Tuning a nanobody against a Burkholderiales cyclic nucleotide-binding domain protein

The chemical problem at this site is that greasy and charged side chains sit side by side. The target, a cyclic nucleotide-binding domain-containing protein from Burkholderiales, presents a mostly helical surface where leucines, isoleucines and valines mingle with arginines and glutamates. A nanobody has to cover the hydrocarbon while leaving nearby charges either paired or exposed to water. All structures and outcomes here are model predictions, and none has been checked by experiment.

Target sequence: MTAESPSRTIETRRHQMFPTLGVADIERVRRFGTPRHYGRGDCLFRAGEPGPGMFLVLKGTVAITQRDGLGRVVPIERQGPGQFLAEIAQLSGRPALVDGHADEDVEALLVPPEQLRALIIAEADLGERLVRAMILRRVALIESGGSGPVLIGPPQSAPLLRLQNFLQRNGHPYHVVDAT

Starting nanobody: EVQLQASGGGFVQPGGSLRLSCAASGYLSSILLVGWFRQAPGKEREFVSAILVLIPSMTYYADSVKGRFTISRDNSKNTVYLQMNSLRAEDTATYYCAPLDFYDPDSGRYEVLYWGQGTQVTVSS

In silico complex, binder last:
């Protein structure tokens, strides 16, 4: 995002995107999740690997990072107690878009995709809040430019141009990197 | 790869109704979101409606069709529908259904994964 045109979605919707659940809401999630423990530096999920569902942090802090179109690690957010880790595609277990690592000793609830869908249906008011947060997160992650394929090669090569044309015709985002 | 095929278009008078179908070639549940879009001659393709397949009570509409169109899912037929009521001349377009990577109801932004063929809807007096 350029400094001259800040994303109004991120600036005006941060509290909807990153809510902190109270004790009552945490208890509603608990029966759909399985307790997990992580030590400092442990990986909870890795970008490109099958999505585990939703984590709800009970204790400690998880650092969220994303790779940009050049493969560099970019900090996104830190999530603490009462906060959850997921974007909307985790309903079906699609590959994660970000990496998550424990910054310290972490206790969390893992809600797998099937149980996450059940939670959202069973707890309608909480479910609407979770879905909205997860939608906003996916939009923000895709707008950061790190979600699409990275095409690496000579920019004028015929195979690379054919792949770009296919992606453009089908509306898929992508980045091109000159690897000369 | 699940393909989506739109059908059910036709001619209808203003104020009339029509139901479009979006049939999946495989399990519809493998798709996160299904969106309906339309394109009138000489205009860009525009968003009409979307449904979160696995939680079909989560539905979204463009302002121009809200209250007149209803998107729904039929579990028994592996199909998403668009019920169009109170049709107007400006609803004349080719209608497409497509799988979405995301839809943001607040900004109206979306990403379509791929397009299929459309079905023609003509509303004429």
């Amino acid at each position: 995002m350029t400094a001259e045109s800040p994303s109004r979605t991120i600036e005006t919707r941060r509290h909807q995107m990153f809510p902190t659940l109270g004790v009552a809401d945490i208890e509603r999630v608990r029966r759909f999740g399985t307790p997990r423990h992580y030590g400092r530096g442990d990986c909870l999920f890795r970008a490109g690997e099958p999505g585990p569902g939703m984590f709800l942090v009970l204790k400690g802090t998880v650092a969220i990072t994303q790779r940009d179109g050049l493969g560099r690690v970019v900090p996104i957010e830190r999530q603490g107690p009462g906060q959850f880790l997921a974007e909307i595609a985790q309903l079906s277990g699609r590959p994660a878009l970000v990496d998550g690592h424990a910054d310290e000793d972490v206790e969390a609830l893992l809600v797998p995709p099937e149980q996450l869908r059940a939670l959202i249906i069973a707890e309608a008011d909480l479910g609407e809040r979770l879905v909205r947060a997860m939608i906003l997160r996916r939009v923000a992650l895709i707008e950061s430019g790190g979600s699409g394929p990275v095409l690496i090669g000579p920019p004028q090569s015929a195979p690379l141009l054919r792949l770009q044309n296919f992606l453009q015709r089908n509306g898929h985002p992508y980045h091109v990197v000159d690897a000369t | 790869e699940v393909q989506l095929q739109a059908s059910g278009g036709g001619f209808v008078q203003p104020g009339g109704s029509l139901r479009l179908s979006c049939a999946a070639s495989g399990y519809l549940s493998s798709i996160l979101l299904v969106g309906w879009f339309r394109q009138a001659p000489g205009k860009e393709r525009e968003f009409v409606s979307a449904i979160l397949v696995l939680i079909p009570s989560m539905t979204y509409y463009a302002d121009s069709v809200k209250g007149r169109f209803t998107i729904s899912r039929d579990n028994s037929k592996n199909t998403v529908y668009l019920q169009m009521n109170s049709l107007r001349a400006e609803d004349t377009a080719t209608y497409y259904c497509a799988p979405l990577d995301f839809y943001d109801p607040d900004s109206g932004r979306y990403e379509v994964l791929y397009w299929g063929q459309g079905t023609q809807v003509t509303v004429s007096s």

Numbering runs sequentially along each chain rather than following an antibody scheme. Every mutation is in the nanobody, and each variant is compared with its parent, the best design up to that point.

1. Asp104 to Glu, in CDR3, gives a better predicted binder. Aspartate touches only the target's Val139, whereas glutamate also lies against Ile135 and Leu136. The extra methylene probably lets the side chain cover more of this hydrophobic helix face while keeping its charge. Nanobody Arg109 loses some packing against the target's Glu143, but the variant becomes the parent.

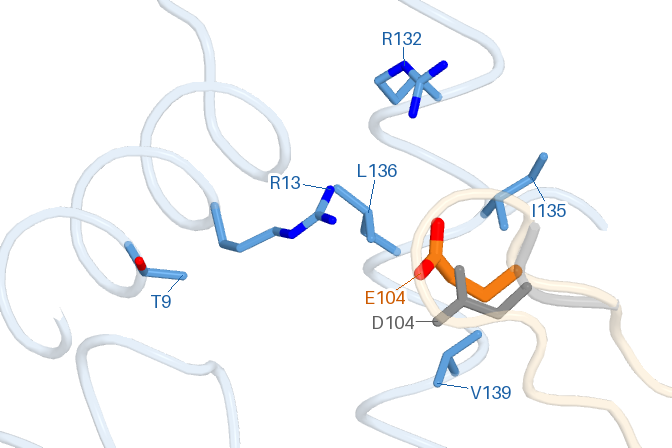
Asp104 to Glu near Ile135, Leu136 and Val139, with the old side chain in gray, the new one in orange and target residues in blue. Here and below, any dashes link polar atoms that lie close in one sampled model; the text follows the consensus of the predictions, so the two can differ.

2. Glu104 to Arg is predicted to weaken binding sharply. The model cannot place this variant reliably, so there are no new contacts to compare with glutamate's hold on the target's Ile135, Leu136 and Val139. A plausible cause is that a bulky positive side chain is unwelcome near the target's Arg13 and Arg132. Glu104 stays.

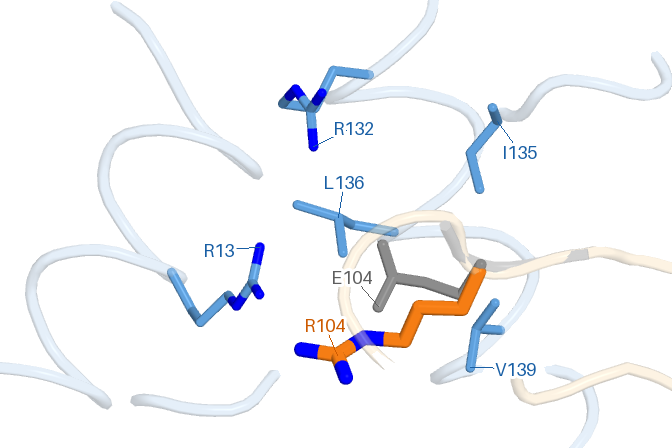
Glu104 to Arg, laid onto the parent's pose, with the target's Arg13, Arg132, Ile135, Leu136 and Val139.

3. Phe102 to Tyr together with Glu111 to Arg, both in CDR3, makes the nanobody more likely to bind, by the model. Tyrosine keeps the ring's contacts with the target's Val139 and Ile142 and adds a hydrogen bond to Glu143. Arg111 rests against the target's Ile142, which glutamate only grazed, and in CDR2, Ile55 gains contact with the target's Arg117. Either mutation could be responsible, and both are carried forward.

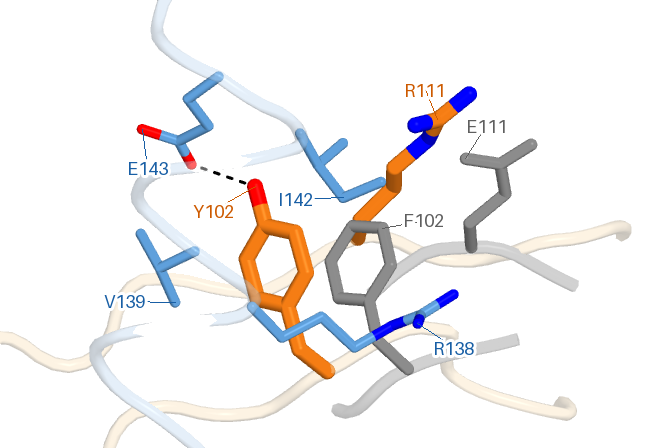
Phe102 to Tyr and Glu111 to Arg beside the target's Arg138, Val139, Ile142 and Glu143.

4. Ile55 to Val, in CDR2, leaves predicted binding essentially unchanged. Isoleucine nestles among the target's Leu91, Arg117, Ile120 and Ile121, while valine, one carbon smaller, retains only Arg117. The contacts do not explain why that loss costs so little. With no clear gain, the parent keeps Ile55.

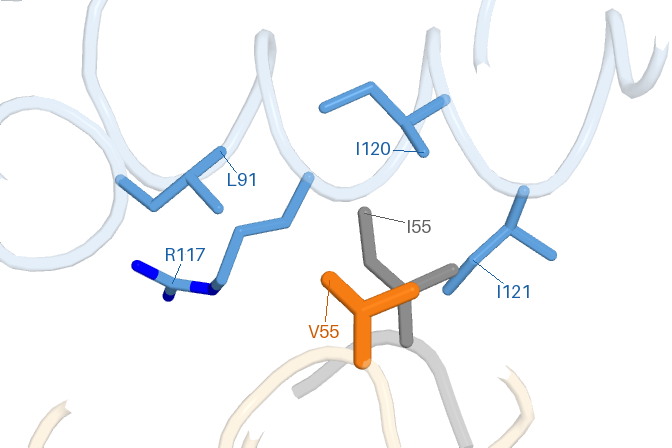
Ile55 to Val among the target's Leu91, Arg117, Ile120 and Ile121.

5. Asp101 to Leu plus Glu104 to Gln, both in CDR3, yields a much poorer predicted binder. In this parent, Asp101 forms a salt bridge with the target's Arg138, and Glu104 now forms one with Arg13. Both bridges disappear. Leu101 keeps the backbone hydrogen bond to Arg138 and picks up the target's Ile142, which nanobody Arg111 lets go, while Gln104 loses the target's Ile135. Extra contacts from nanobody Leu32 and Leu52 do not compensate. The lost charges are the likely cause, though their shares cannot be separated, and neither mutation is kept.

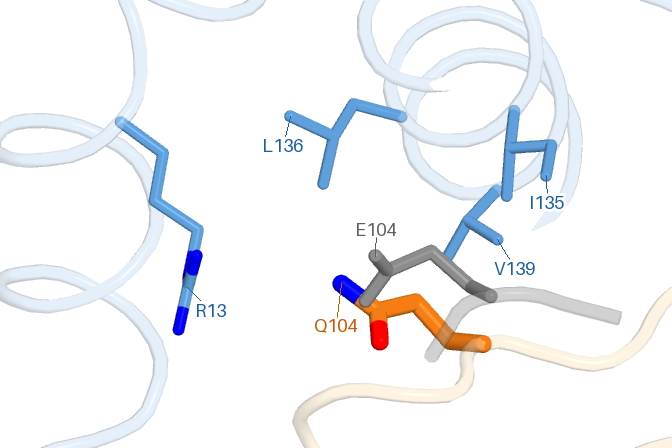
Glu104 to Gln with the target's Arg13, Ile135, Leu136 and Val139.

6. With CDR3's Arg109 changed to Ser, the nanobody is about as likely to bind as its parent, by the model. Arginine lies against the target's Pro6 and forms a salt bridge with Glu143, whereas serine merely brushes Glu4. That bridge therefore seems dispensable, as ion pairs exposed to water often are. The parent is unchanged.

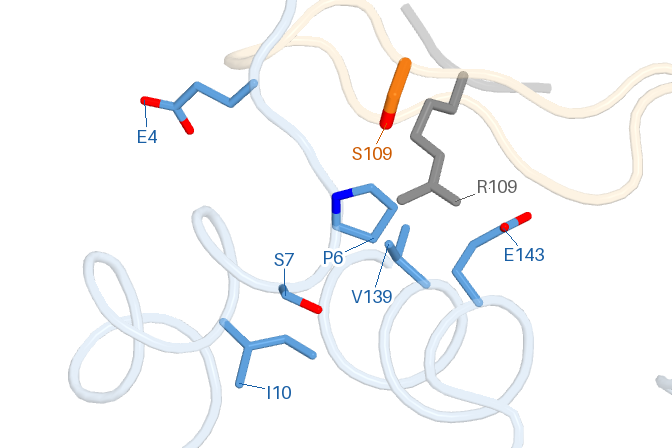
Arg109 to Ser near the target's Glu4, Pro6 and Glu143.

7. Ser30 to Gln in CDR1, combined with Arg109 to Phe, makes no real difference to predicted binding. Position 30 trades a backbone hydrogen bond to Arg94, in a target loop, for a glancing contact. Phe109 sits against the target's Pro6 and Thr9 and gives up the bridge to Glu143, which nanobody Arg111 takes over. That handover may cushion the change, and position 109 again looks tolerant. Neither mutation is adopted.

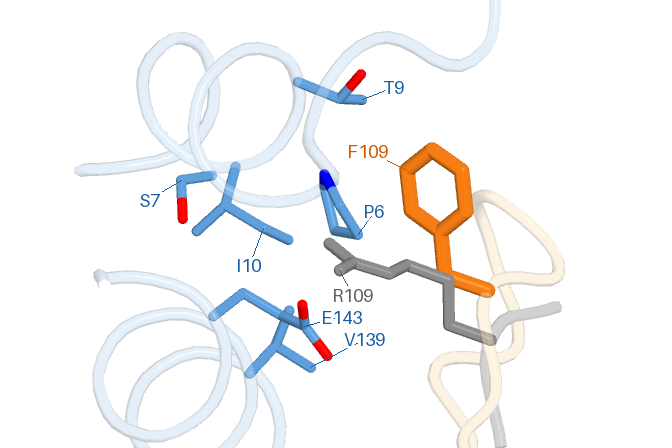
Arg109 to Phe near the target's Pro6, Thr9 and Glu143.

8. Ile55 to Leu along with Asp106 to Tyr, in CDR3, is predicted to weaken binding greatly. Leucine, branched differently from isoleucine, keeps the target's Ile120 but loses Leu91, Arg117 and Ile121. Tyr106 still leans on the target's Arg13 but cannot replace aspartate's salt bridges to Arg13 and Arg132. Since valine shed contacts at 55 without penalty, the missing acid is the stronger suspect, but this variant does not isolate it. The parent stands.

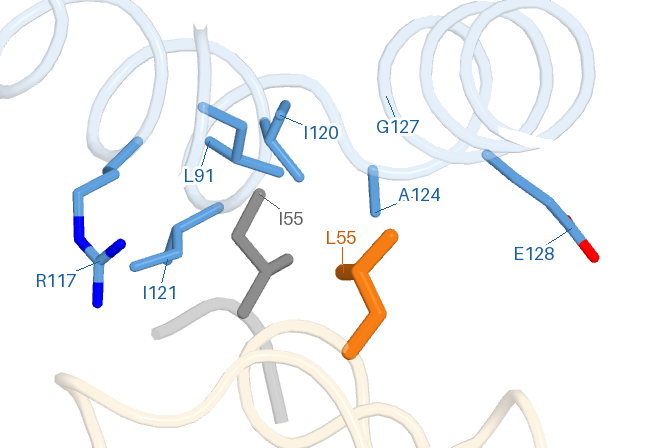
Ile55 to Leu with the target's Leu91, Arg117, Ile120 and Ile121.

9. Pairing Ile55 to Ala with Pro105 to Ile, in CDR3, leaves the nanobody far less likely to bind, by the model. Alanine only skims the target's Ile120, and position 105 exchanges a faint contact with the target's Ile135 for an equally faint one with Arg132. The nanobody shifts on the target, giving its Leu52 and Met58 new contacts. Alanine may be too small to seat CDR2, or losing proline may loosen CDR3 between Glu104 and Asp106. Both mutations are dropped.

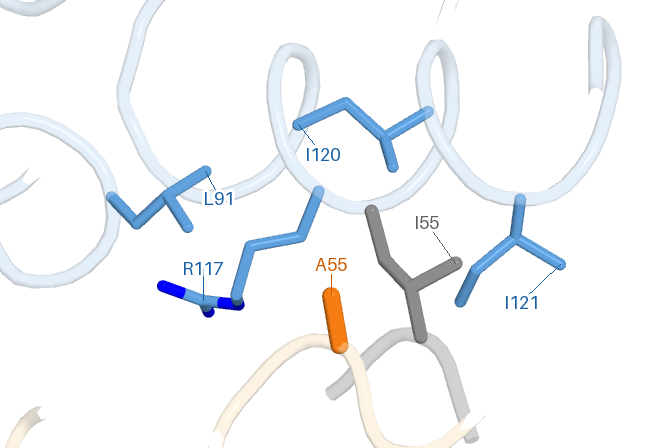
Ile55 to Ala with the target's Leu91, Arg117, Ile120 and Ile121.

10. Leu52 to Phe and Met58 to Leu, both in CDR2, are together predicted to strengthen binding. Leu52 contacts the target's Leu91, and the larger ring extends that coverage to Ile88. Position 58 actually recedes, from methionine's contact with the target's Val131 to leucine's light touch on Ile120 and Val131. Better hydrophobic coverage by phenylalanine is a reasonable explanation, though neither mutation is tested alone. This variant becomes the parent.

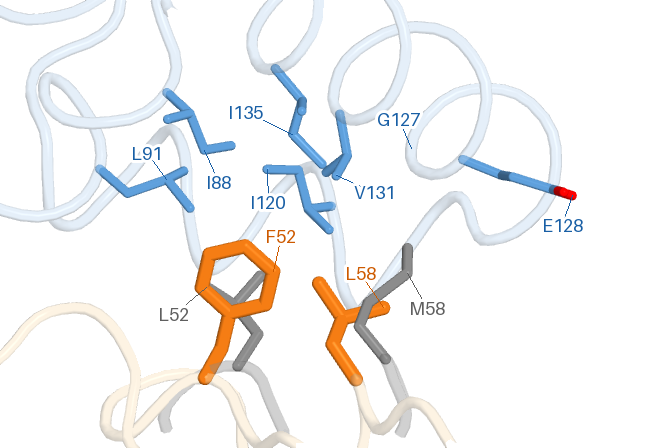
Leu52 to Phe and Met58 to Leu near the target's Ile88, Leu91, Ile120 and Val131.

11. Glu104 to Leu produces a far poorer predicted binder. Leucine still meets the target's Ile135 and Leu136, but it loses Val139 and the salt bridge to Arg13. Despite the greasy neighbours, hydrocarbon alone seems insufficient here. Glutamate, which is retained, offers both methylenes for the helix face and a charged tip for the arginine.

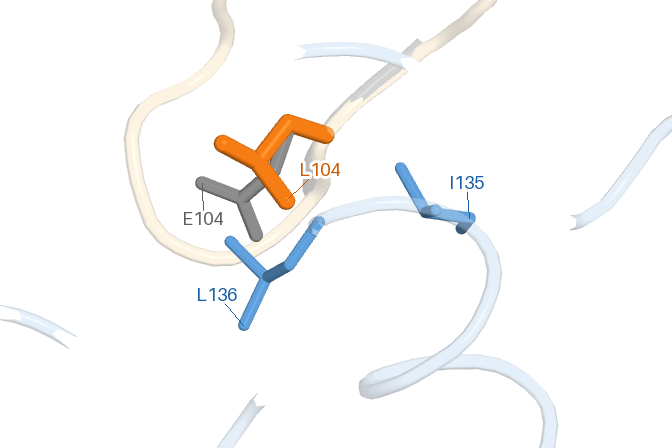
Glu104 to Leu beside the target's Ile135 and Leu136, with the parent laid onto the new pose.

12. Ser30 to Thr with Leu58 to Glu is predicted to weaken binding substantially. Position 30 just moves its slight contact from the target's Arg94 to Ser92. Glu58, however, puts a negative charge near the target's Glu128, where leucine was neutral. The pose changes: nanobody Ile55 loses the target's Arg117 and Ile121, and Tyr102 loses its hydrogen bond to Glu143. Nanobody Phe52 gains the target's Val131 and Asp101 pairs with Arg94, evidently without making up for it. Repulsion is the likeliest cause, although Thr30 may contribute. Neither mutation is kept.

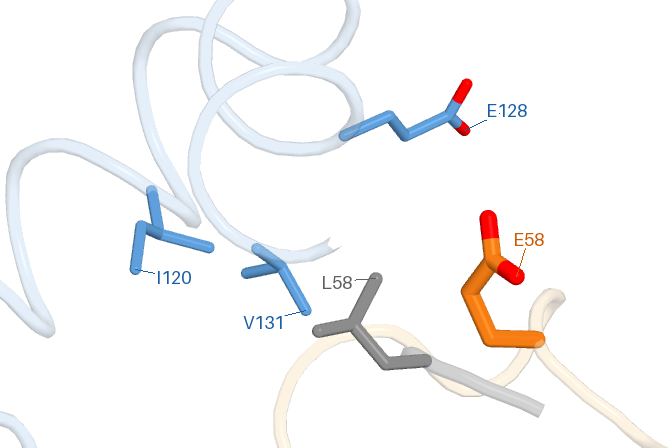
Leu58 to Glu near the target's Ile120, Glu128 and Val131.

13. Leu58 to Met and Glu104 to Asp, both returns to starting residues, make binding much less likely, by the model. Methionine regains its contact with the target's Val131. Aspartate keeps the bridge to the target's Arg13 but loses Ile135, Leu136 and Val139. Together with variant 1, this suggests that position 104 needs length as well as charge, though some cost from Met58 cannot be excluded. The parent is retained.

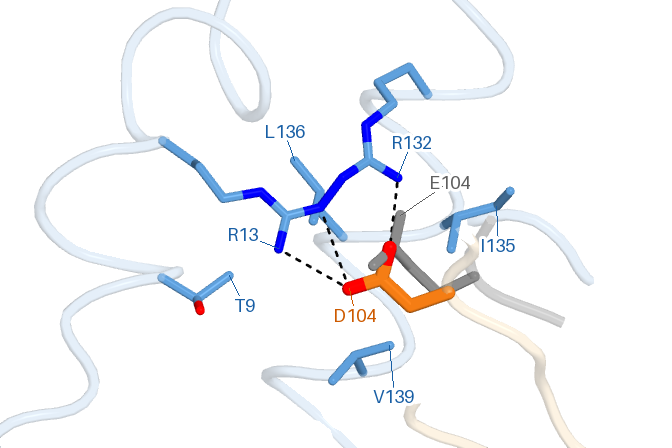
Glu104 to Asp with the target's Arg13, Ile135, Leu136 and Val139.

14. Leu54 to Gly in CDR2, plus Asp101 to Glu, gives a much poorer predicted binder. No trustworthy complex emerges, so the explanation is tentative. Glycine removes the side chain that rests on the target's Arg117 and makes the loop more flexible, while glutamate may overshoot the position from which aspartate pairs with the target's Arg138. Both are discarded.

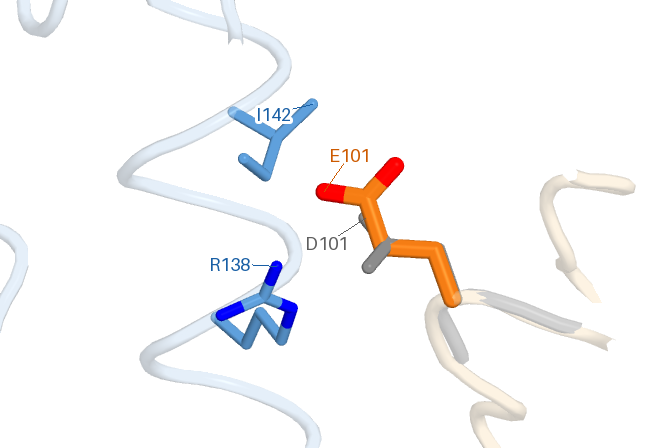
Asp101 to Glu, laid onto the parent's pose, with the target's Arg138 and Ile142.

15. Ile55 to Val, now in the parent carrying Phe52 and Leu58, is predicted neither to strengthen nor to weaken binding appreciably. Valine holds the target's Arg117 and Ile121 while giving up Leu91 and Ile120. As in variant 4, a slightly smaller beta-branched side chain seems adequate. Ile55 stays.

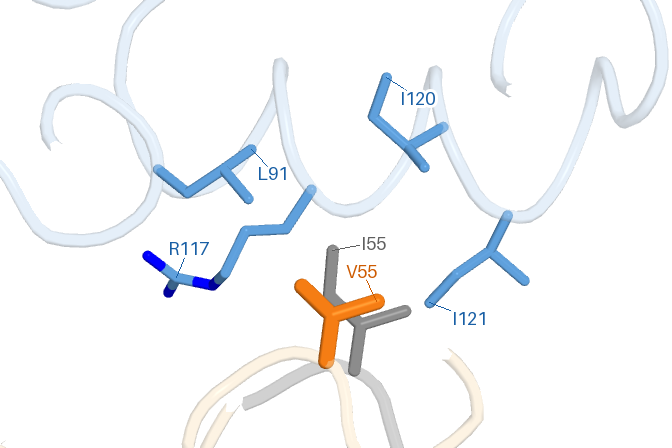
Ile55 to Val in the later parent, with the target's Leu91, Arg117, Ile120 and Ile121.

The best design overall is variant 10, which carries Leu52 to Phe, Met58 to Leu, Phe102 to Tyr, Asp104 to Glu and Glu111 to Arg. It is a far better predicted binder than the starting nanobody, and its interface is modelled with confidence.

Final nanobody: EVQLQASGGGFVQPGGSLRLSCAASGYLSSILLVGWFRQAPGKEREFVSAIFVLIPSLTYYADSVKGRFTISRDNSKNTVYLQMNSLRAEDTATYYCAPLDYYEPDSGRYRVLYWGQGTQVTVSS

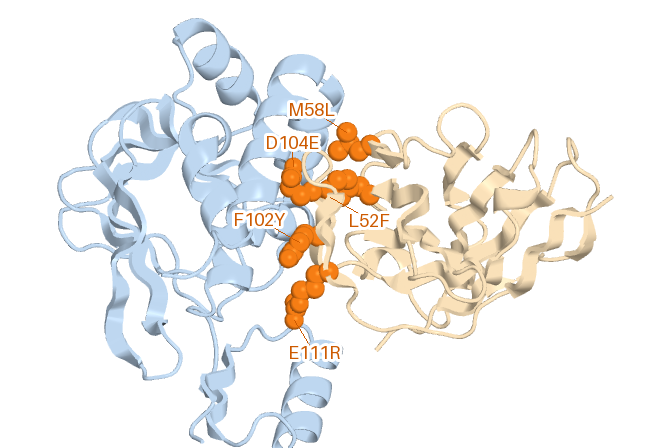
The final complex, with the target in pale blue, the nanobody in pale orange and side chains that differ from the start as orange spheres.

For this target, the predictions favor an acidic CDR3 working alongside a hydrophobic CDR2. The clearest preference is for glutamate at nanobody position 104, which covers the target's Ile135, Leu136 and Val139 while pairing with Arg13. Aspartates at 101 and 106 meet the target's Arg138 and its Arg13 and Arg132, respectively, and look worth keeping, though they are only ever changed alongside other residues. Tyr102 and Arg111 are favored as a pair around the target's Ile142 and Glu143.

On the hydrophobic side, the model favors nanobody Phe52 over the target's Ile88 and Leu91, accompanied by Leu58. Isoleucine or valine serves at 55, and Leu54 and Pro105 are prudent to retain. Position 109 has room for variety. What the predictions argue against is a positive, purely hydrophobic or shortened side chain at 104 and, less certainly, stripping CDR3 of its other target-facing acids, cutting 54 or 55 down to glycine or alanine, or placing an acid at 58 beside the target's Glu128.